Side-chain recognition between a minibinder and an AraC family regulator

The target was an AraC family transcriptional regulator from Bacteroidales, possibly a single domain of the full protein. Its site included a helical face bearing Phe50, Trp53, Arg54 and Met57, a loop running from residue 164 to 167, and a patch where Ala132 and Ile136 joined the strand residues Glu173 and Phe175.

Target sequence: MQALFQQINVQNPKHHLMTTYKIDPVIKTIPEKKLIGIHRSMTLSNDTTFELWRSLMPRRKEISNALNPDLISMQLFGKPLIDGSFTQETPFEKWAAIEVTDFENIPVGMDSYIVPPGLYACFAYKGAANEAQPTIQYIYQEWLPASGYKPDNRPHITVMGDKYKGNDPDSEEEFRIPIVL

Starting binder, a helical protein of 63 residues: LIERLAGWFTFAYEDENEESFQALAAYIREELRRNGGRDEQLRRVYRVVLEAREEFLERKRRR

A model of the two together, with the target as the first chain:
């Protein structure tokens, strides 16, 4: 996990001027969610997230039963993120997805995923998308270890909802960290 | 950085606004200038953004 976020402090010129990146979560139980999307295996050293979203966005309207307009990013690590072993070459799965009502029509080349219900630490980030990395680093490297919770083997989720505005400083998005006591 | 730019791309794509694509492309160009153009992943992303912008402009001209 540390390797995933160390780039933030070097490349974000505002990280040294901001002290507001430490936000508190709301702890909530989130019900089961049905998703349809596209997914890829990748590494930090070969990060193909952009290609992933480039493959979904032209085909978004093929998903005819969207429950809401939110865009959902999910990261699947295959195990709970308990410190130590994640490197730049560690493979993980990433999904670009949309929440749906059912799986009756899955477009060619897309897959379904069921997010299990469970407890999440939900962080409401407000700010430009390119300036979120200090907050993300704080969540995983400071908040989670000190929280008394443990990460669970469920997806790590980012929700880009109706208030997401890219690099606009008024943009909002939510990070959901799967946790257990 | 790439994940954050990918999110920004989704906003530009859904906004269907020339200015949104232009802002994203300009940001990436500046980042490439700062690293002397050596970041191969960022260069790849820049090409995809420019291609998407051209596709948007072509759709707009046909309307």
């Amino acid at each position: 996990m540390q390797a995933l976020f160390q780039q933030i402090n070097v490349q974000n010129p505002k990280h040294h001027l901001m002290t507001t990146y430490k936000i508190d979560p709301v702890i909530k139980t989130i019900p089961e969610k049905k998703l349809i999307g596209i997914h890829r295996s990748m590494t930090l050293s070969n990060d193909t997230t952009f290609e992933l979203w480039r493959s979904l966005m032209p085909r978004r309207k093929e998903i005819s039963n969207a429950l809401n307009p939110d865009l959902i990013s999910m990261q699947l690590f295959g195990k709970p993120l308990i410190d130590g072993s994640f490197t730049q070459e560690t493979p993980f799965e990433k999904w670009a997805a949309i929440e749906v009502t059912d799986f009756e029509n899955i477009p060619v080349g897309m897959d379904s995923y069921i997010v299990p219900p469970g407890l999440y630490a939900c962080f409401a980030y407000k700010g430009a998308a390119n300036e979120a990395q200090p907050t993300i680093q704080y969540i995983y490297q400071e908040w989670l270890p000190a929280s008394g919770y443990k990460p669970d083997n469920r997806p790590h989720i980012t929700v880009m909802g109706d208030k997401y505005k890219g690099n606009d400083p008024d943009s909002e998005e939510e990070f959901r960290i799967p946790i257990v006591l | 950085l790439i994940e954050r730019l990918a999110g920004w791309f989704t906003f530009a794509y859904e906004d269907e606004n020339e200015e949104s694509f232009q802002a994203l492309a300009a940001y990436i160009r500046e980042e490439l200038r700062r690293n002397g153009g050596r970041d191969e992943q960022l260069r790849r992303v820049y090409r995809v953004v420019l291609e998407a912008r051209e596709e948007f402009l072509e759709r707009k001209r046909r309307r």

All structures and outcomes described here were predicted by computer, and none was measured in a laboratory. Each variant was made from the best design so far and compared with it, beginning with the starting binder. Edits always refer to the binder.

W8K replaced a first-helix tryptophan that lay against the target's Gly166 and Asn167 and hydrogen-bonded through its backbone to Tyr164. The edit was predicted to destabilize the complex greatly, and no reliable binding arrangement emerged. A flat indole can cover exposed loop backbone in a way that a flexible lysine probably cannot.

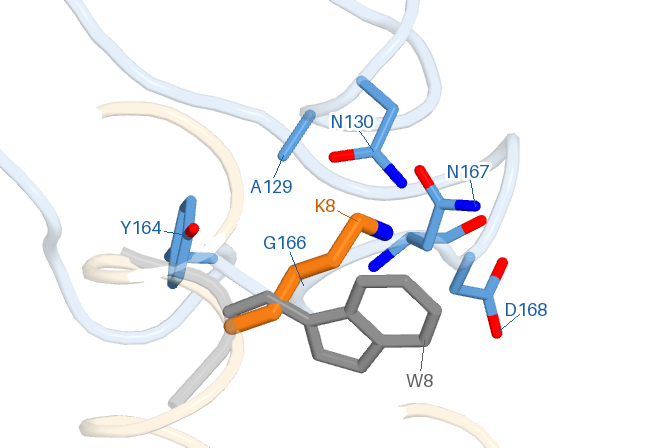
W8K overlaid on the earlier pose near target Tyr164, Gly166 and Asn167, with the old side chain gray, the new one orange and target residues blue. The close-ups each come from a single predicted structure, whose polar contacts are dashed; the text counts only contacts that most of the models share.

A6L+Y13H altered two first-helix residues: Ala6, nestled against the target's Thr49, Phe50 and Trp53, and Tyr13, resting on its Met57 and Pro58. The pair was computed to be highly unfavorable. The model could not place the binder with confidence. Leucine may have overfilled a tight space, or histidine may have covered the nonpolar surface poorly.

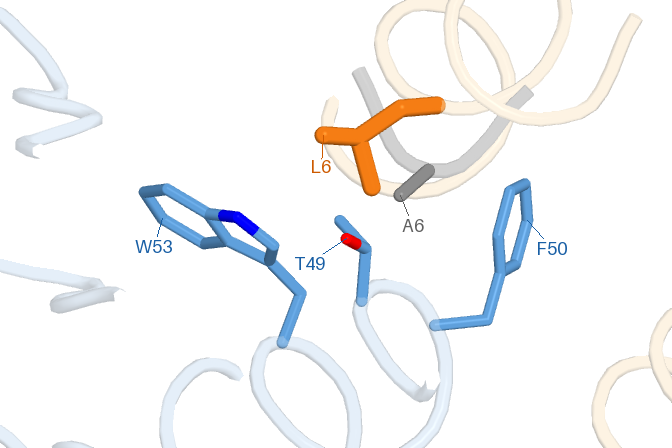
A6L beside target Thr49, Phe50 and Trp53.

G7R added a long side chain where glycine had made a backbone hydrogen bond to the target's Tyr164. A large destabilization was predicted. The new arginine touched Met160 and Tyr164 and formed a salt bridge with Glu173, but the backbone bond disappeared, and the binder's Arg4 lost Glu173, Ala132 and Phe175. The added charge apparently took over a partner already in use.

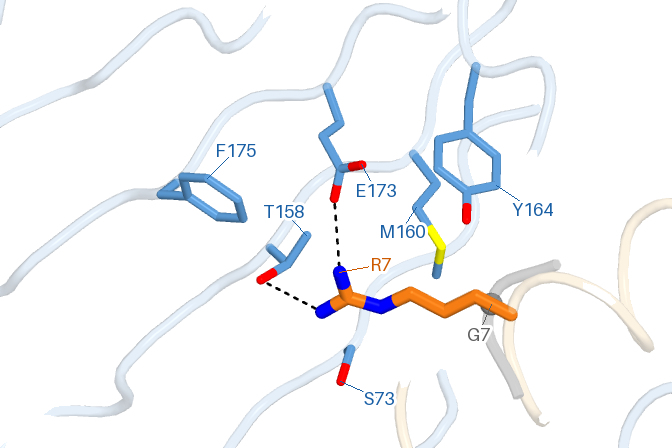
G7R with target Met160, Tyr164, Glu173 and Phe175.

R4I+L5P changed neighbors in the first helix. Arg4 had stretched across the target's Ala129, Ala132, Gln133, Ile136 and Phe175, hydrogen-bonding to the Ala129 backbone and pairing with Glu173, while Leu5 had touched Phe50. This variant was computed to be very unfavorable, and its placement was uncertain. Isoleucine lacks arginine's reach and charge, and proline disrupts helical hydrogen bonding, so either could have been responsible.

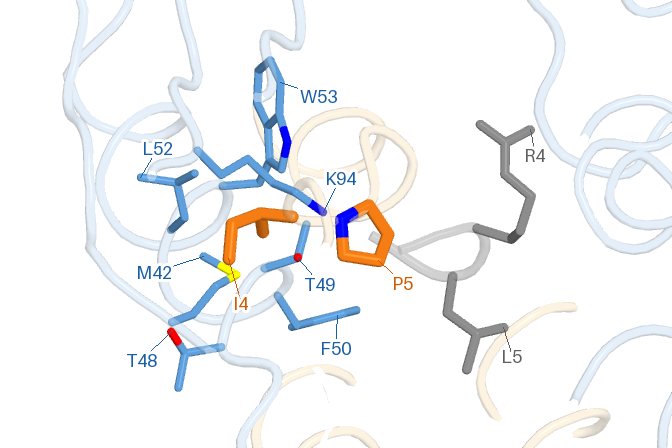
R4I+L5P overlaid on the earlier pose, with target Thr49, Phe50, Trp53 and Lys94.

In L5K+T10Y, the same leucine beside the target's Phe50 was exchanged along with Thr10, which fitted against Trp53, Met57 and Leu71. The edits were predicted to destabilize the complex severely, leaving no dependable structure. Plausibly, the lysine brought charge into a nonpolar contact, or the tyrosine was too large for the threonine's space.

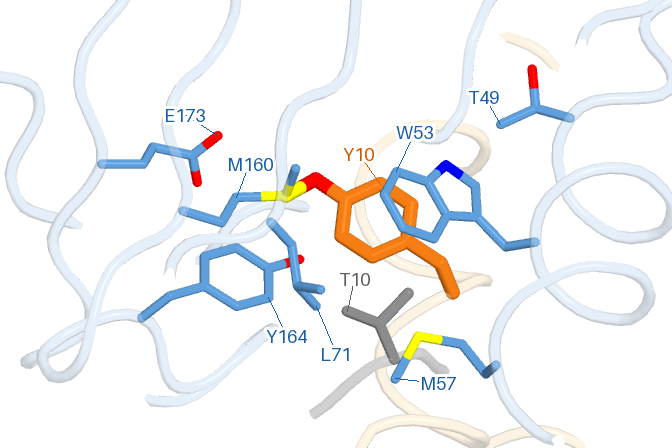
T10Y among target Trp53, Met57 and Leu71.

F11W+Q41F involved Phe11, which lay along target residues 164 to 166, and the third-helix Gln41, which touched Asn46 and hydrogen-bonded to the Asp47 backbone. The result was computed to be strongly unfavorable. Tryptophan kept the loop contacts, whereas phenylalanine only grazed Asp47, and the binder's Arg4 lost its bond to Ala129. Removing the glutamine's hydrogen-bonding amide may have mattered, although the edits were not tested separately.

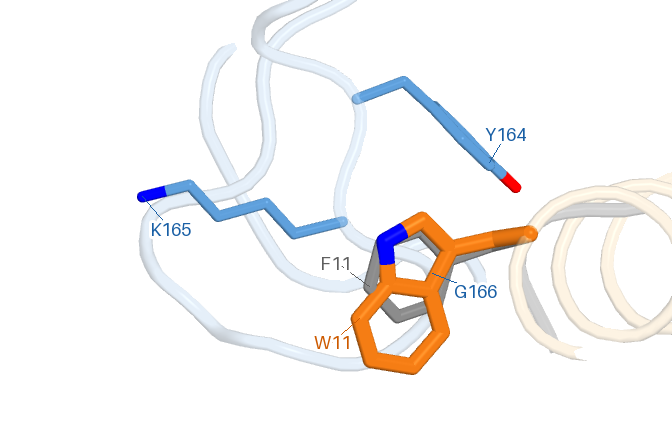
F11W along target Tyr164, Lys165 and Gly166.

L1K+I2F modified the binder's N-terminus, where Leu1 brushed the target's Gln7 and Gln11 and Ile2 rested on Asp47. The predicted destabilization was large. Lysine found no persistent partner, phenylalanine stayed on Asp47, and the binder's Arg4 gave up Ala132 and its bond to Ala129. Elsewhere, the binder's Glu3 and Gln41 gained hydrogen bonds, so the contacts did not clearly explain the loss.

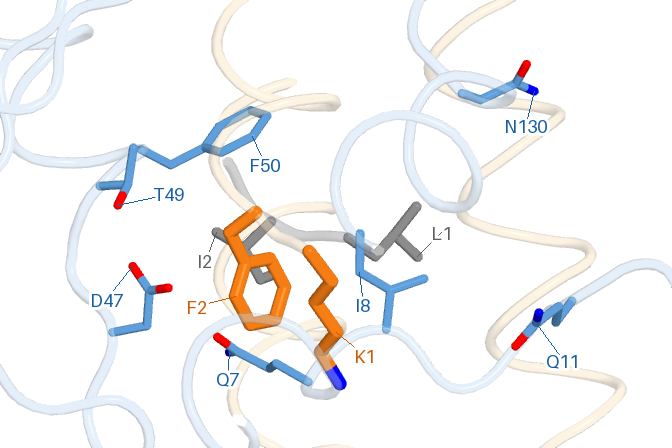
L1K+I2F near target Gln7, Gln11, Asp47 and Phe50.

G7A+V45L enlarged both the glycine bonded to the target's Tyr164 and a third-helix valine touching Phe50. The combination was computed to be unfavorable. Alanine contacted Met160 and Tyr164 without the backbone bond, and leucine remained on Phe50. The binder shifted, pulling its Leu5 off Phe50 and its Ala6 off Thr49. As with arginine, a side chain at position 7 may have prevented close backbone approach.

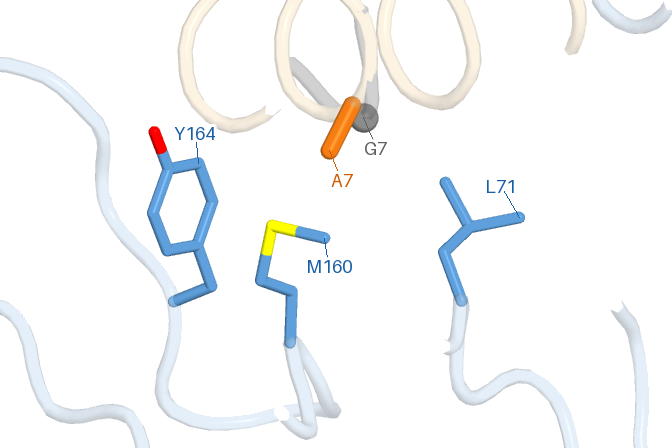
G7A near target Leu71, Met160 and Tyr164, with the old binder overlaid on the new pose.

I2M+E55D replaced the isoleucine on the target's Asp47 and shortened a third-helix glutamate that formed a salt bridge with Arg54. The complex was predicted to be far less stable. Both interactions survived, and although the binder's Arg4 again lost its bond to Ala129, its Glu3 and Gln41 gained others. These changes offered no clear cause.

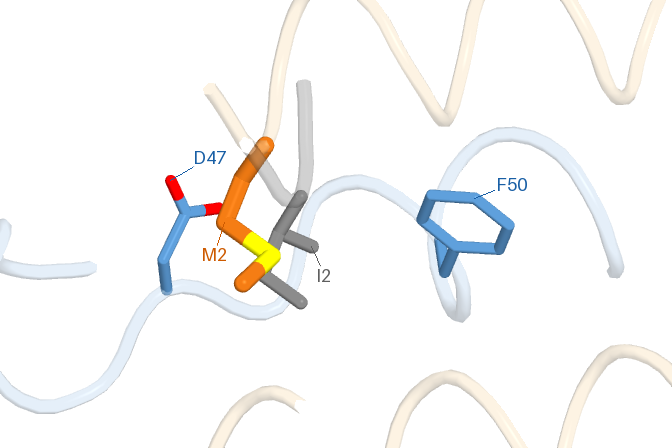
I2M beside target Asp47 and Phe50.

R4L+V45I changed the arginine paired with the target's Glu173 and the valine against Phe50. The calculation rated it unfavorable. Isoleucine maintained the Phe50 contact, but leucine touched only Ala129, Asn130 and Asn167. Losing the salt bridge and the packing on Ile136 and Phe175 was a likely cause, though extra bulk at position 45 could have contributed.

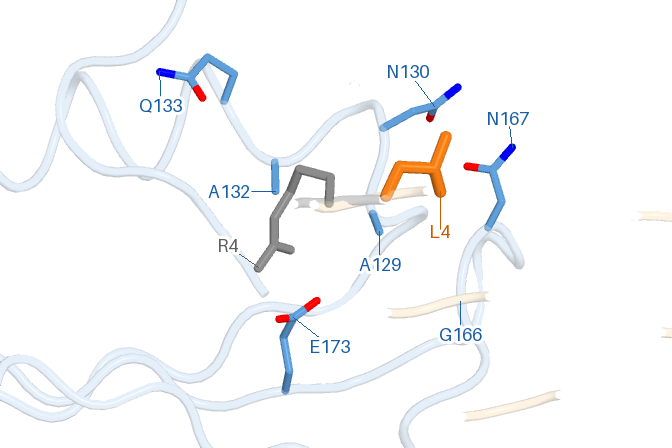
R4L with target Ala129, Asn130, Asn167 and Glu173.

L1V+E55D shortened the terminal leucine near the target's Gln7 and Gln11, together with the glutamate paired with Arg54. These edits were predicted to destabilize the complex. Valine skimmed Gln133, and aspartate retained the salt bridge. The shorter acid might have paired less comfortably, but the contacts did not establish this.

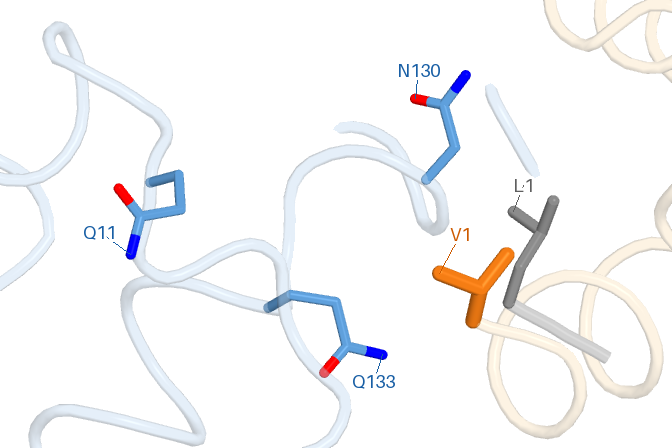
L1V near target Gln11, Asn130 and Gln133.

F9E put an acid in place of the first-helix ring that contacted the target's Phe50, Arg54 and Met57. It was computed to be deeply unfavorable, and no trustworthy pose was found. Despite the nearby arginine, burying a carboxylate against this largely nonpolar surface was probably too costly.

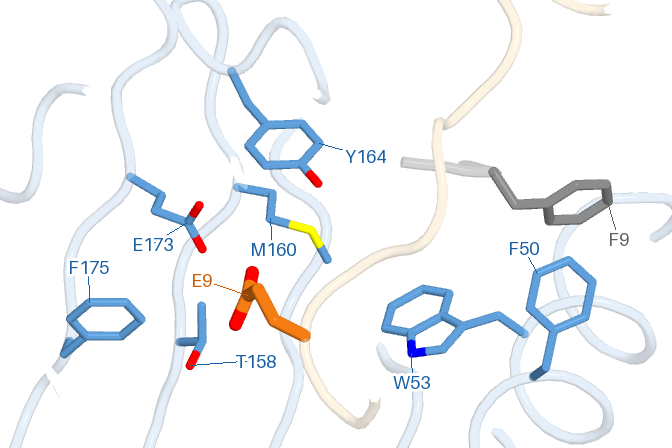
F9E overlaid on the earlier pose, with target residues including Phe50 and Trp53.

E14H exchanged a first-helix glutamate that touched the target's Met57 and formed a salt bridge with Arg60. The prediction was a less stable complex. Histidine made only glancing contact with Met57, Arg60 and Leu71, suggesting that a mostly neutral ring could not substitute for the charge pair.

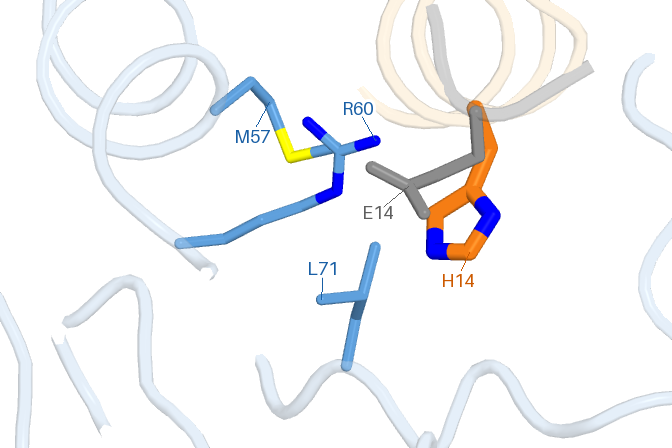
E14H near target Met57, Arg60 and Leu71.

L1F+E55N altered the leucine lightly touching the target's Gln7 and Gln11 and neutralized the glutamate opposite Arg54. This pairing was computed to be unfavorable. Phenylalanine merely brushed Gln133, and asparagine had no lasting contact. The missing salt bridge was a reasonable suspect, although both aspartate variants had kept it and also fared worse. The starting binder remained the best design so far.

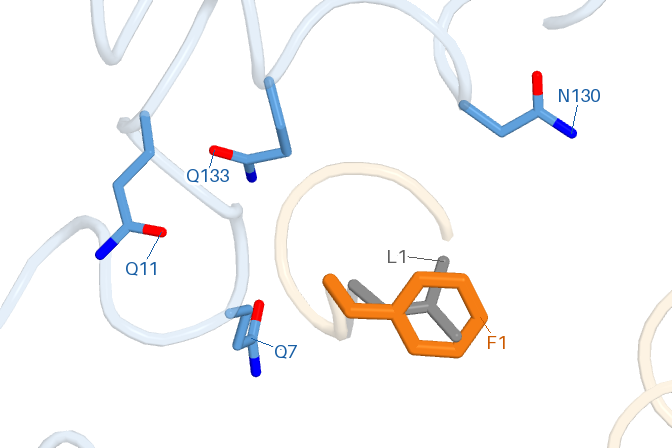
L1F near target Gln7, Gln11, Asn130 and Gln133.

V48I added a carbon to a third-helix valine lying against the target's Phe50 and Arg54. The edit was predicted to stabilize the complex and was carried forward. Isoleucine preserved those contacts and also reached Glu51, while the binder's Gln41 gained a hydrogen bond to the Ser45 backbone. The longer branch probably filled spare room without disturbing its neighbors.

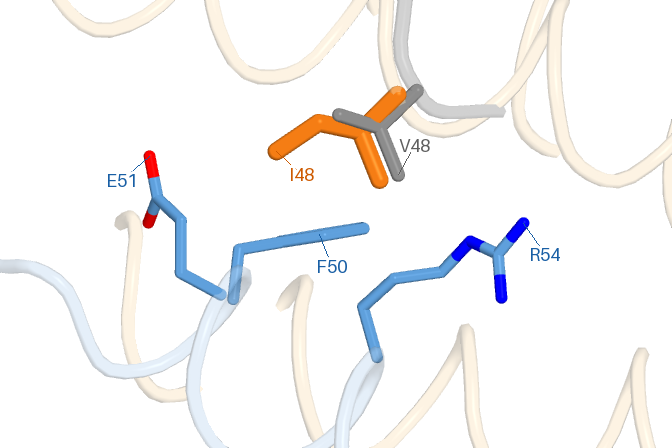
V48I against target Phe50, Glu51 and Arg54.

F9L+V45A, made on the V48I design, shrank Phe9, which now touched the target's Phe50 and Arg54, and Val45, also on Phe50. The variant was computed to be favorable, and both edits were kept. Leucine and alanine each contacted Phe50, as did the binder's Ile2 and, from the second helix, Ile28. The binder's Gln41 lost its bond to Ser45 but gained packing on Asp47. Smaller nonpolar residues may have let the target's ring settle among the helices, though neither edit could be credited alone.

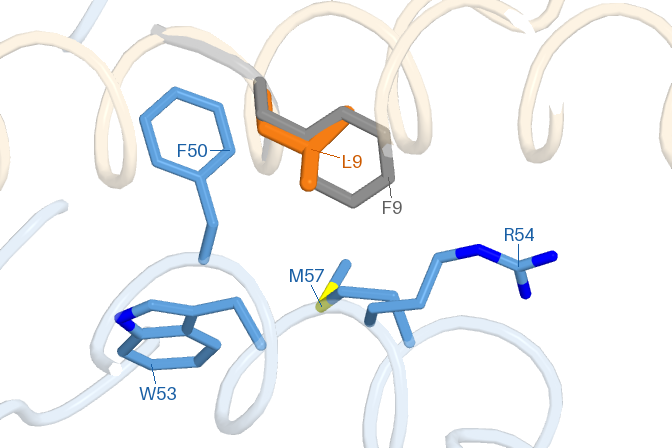
F9L with target Phe50, Trp53, Arg54 and Met57.

The best design overall carried F9L+V45A+V48I. It had a confidently modelled interface and was predicted to form a far more stable complex than the starting binder.

Final sequence: LIERLAGWLTFAYEDENEESFQALAAYIREELRRNGGRDEQLRRAYRIVLEAREEFLERKRRR

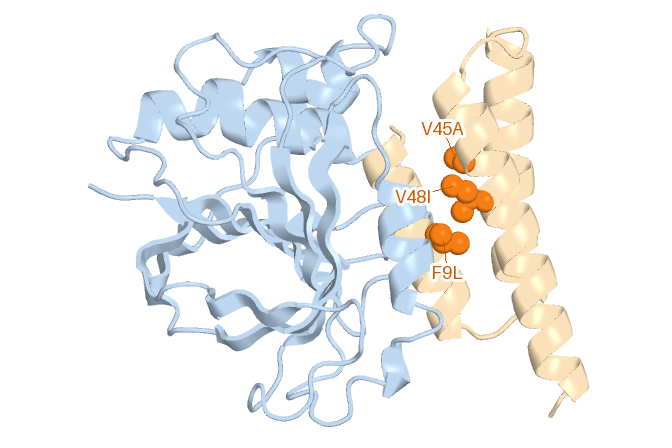
The final complex, with the target pale blue, the binder pale orange and side chains that differ from the start as orange spheres.

Taken together, the predictions favored a fitted nonpolar pocket around the target's Phe50, lined by the binder's Ile2, Leu5, Ala6, Leu9, Ile28, Ala45, Ile48 and Val49. Slightly more bulk suited position 48, and less suited 9 and 45 in combination. Against the target's Tyr164 loop, they favored glycine at binder position 7 and tryptophan at 8, with Phe11 alongside. Around this core, the preferred design kept Arg4 opposite the target's Glu173, Glu14 opposite Arg60, Glu55 opposite Arg54, and Gln41 bonded to the Asp47 backbone, although only the change at 14 was tested alone.

The predictions argued most directly against a charge at binder positions 7, 8 or 9 and against losing the acid at 14. Paired edits also suggested avoiding proline or lysine at 5, large side chains at 6 and 10, and aliphatic replacements for Arg4.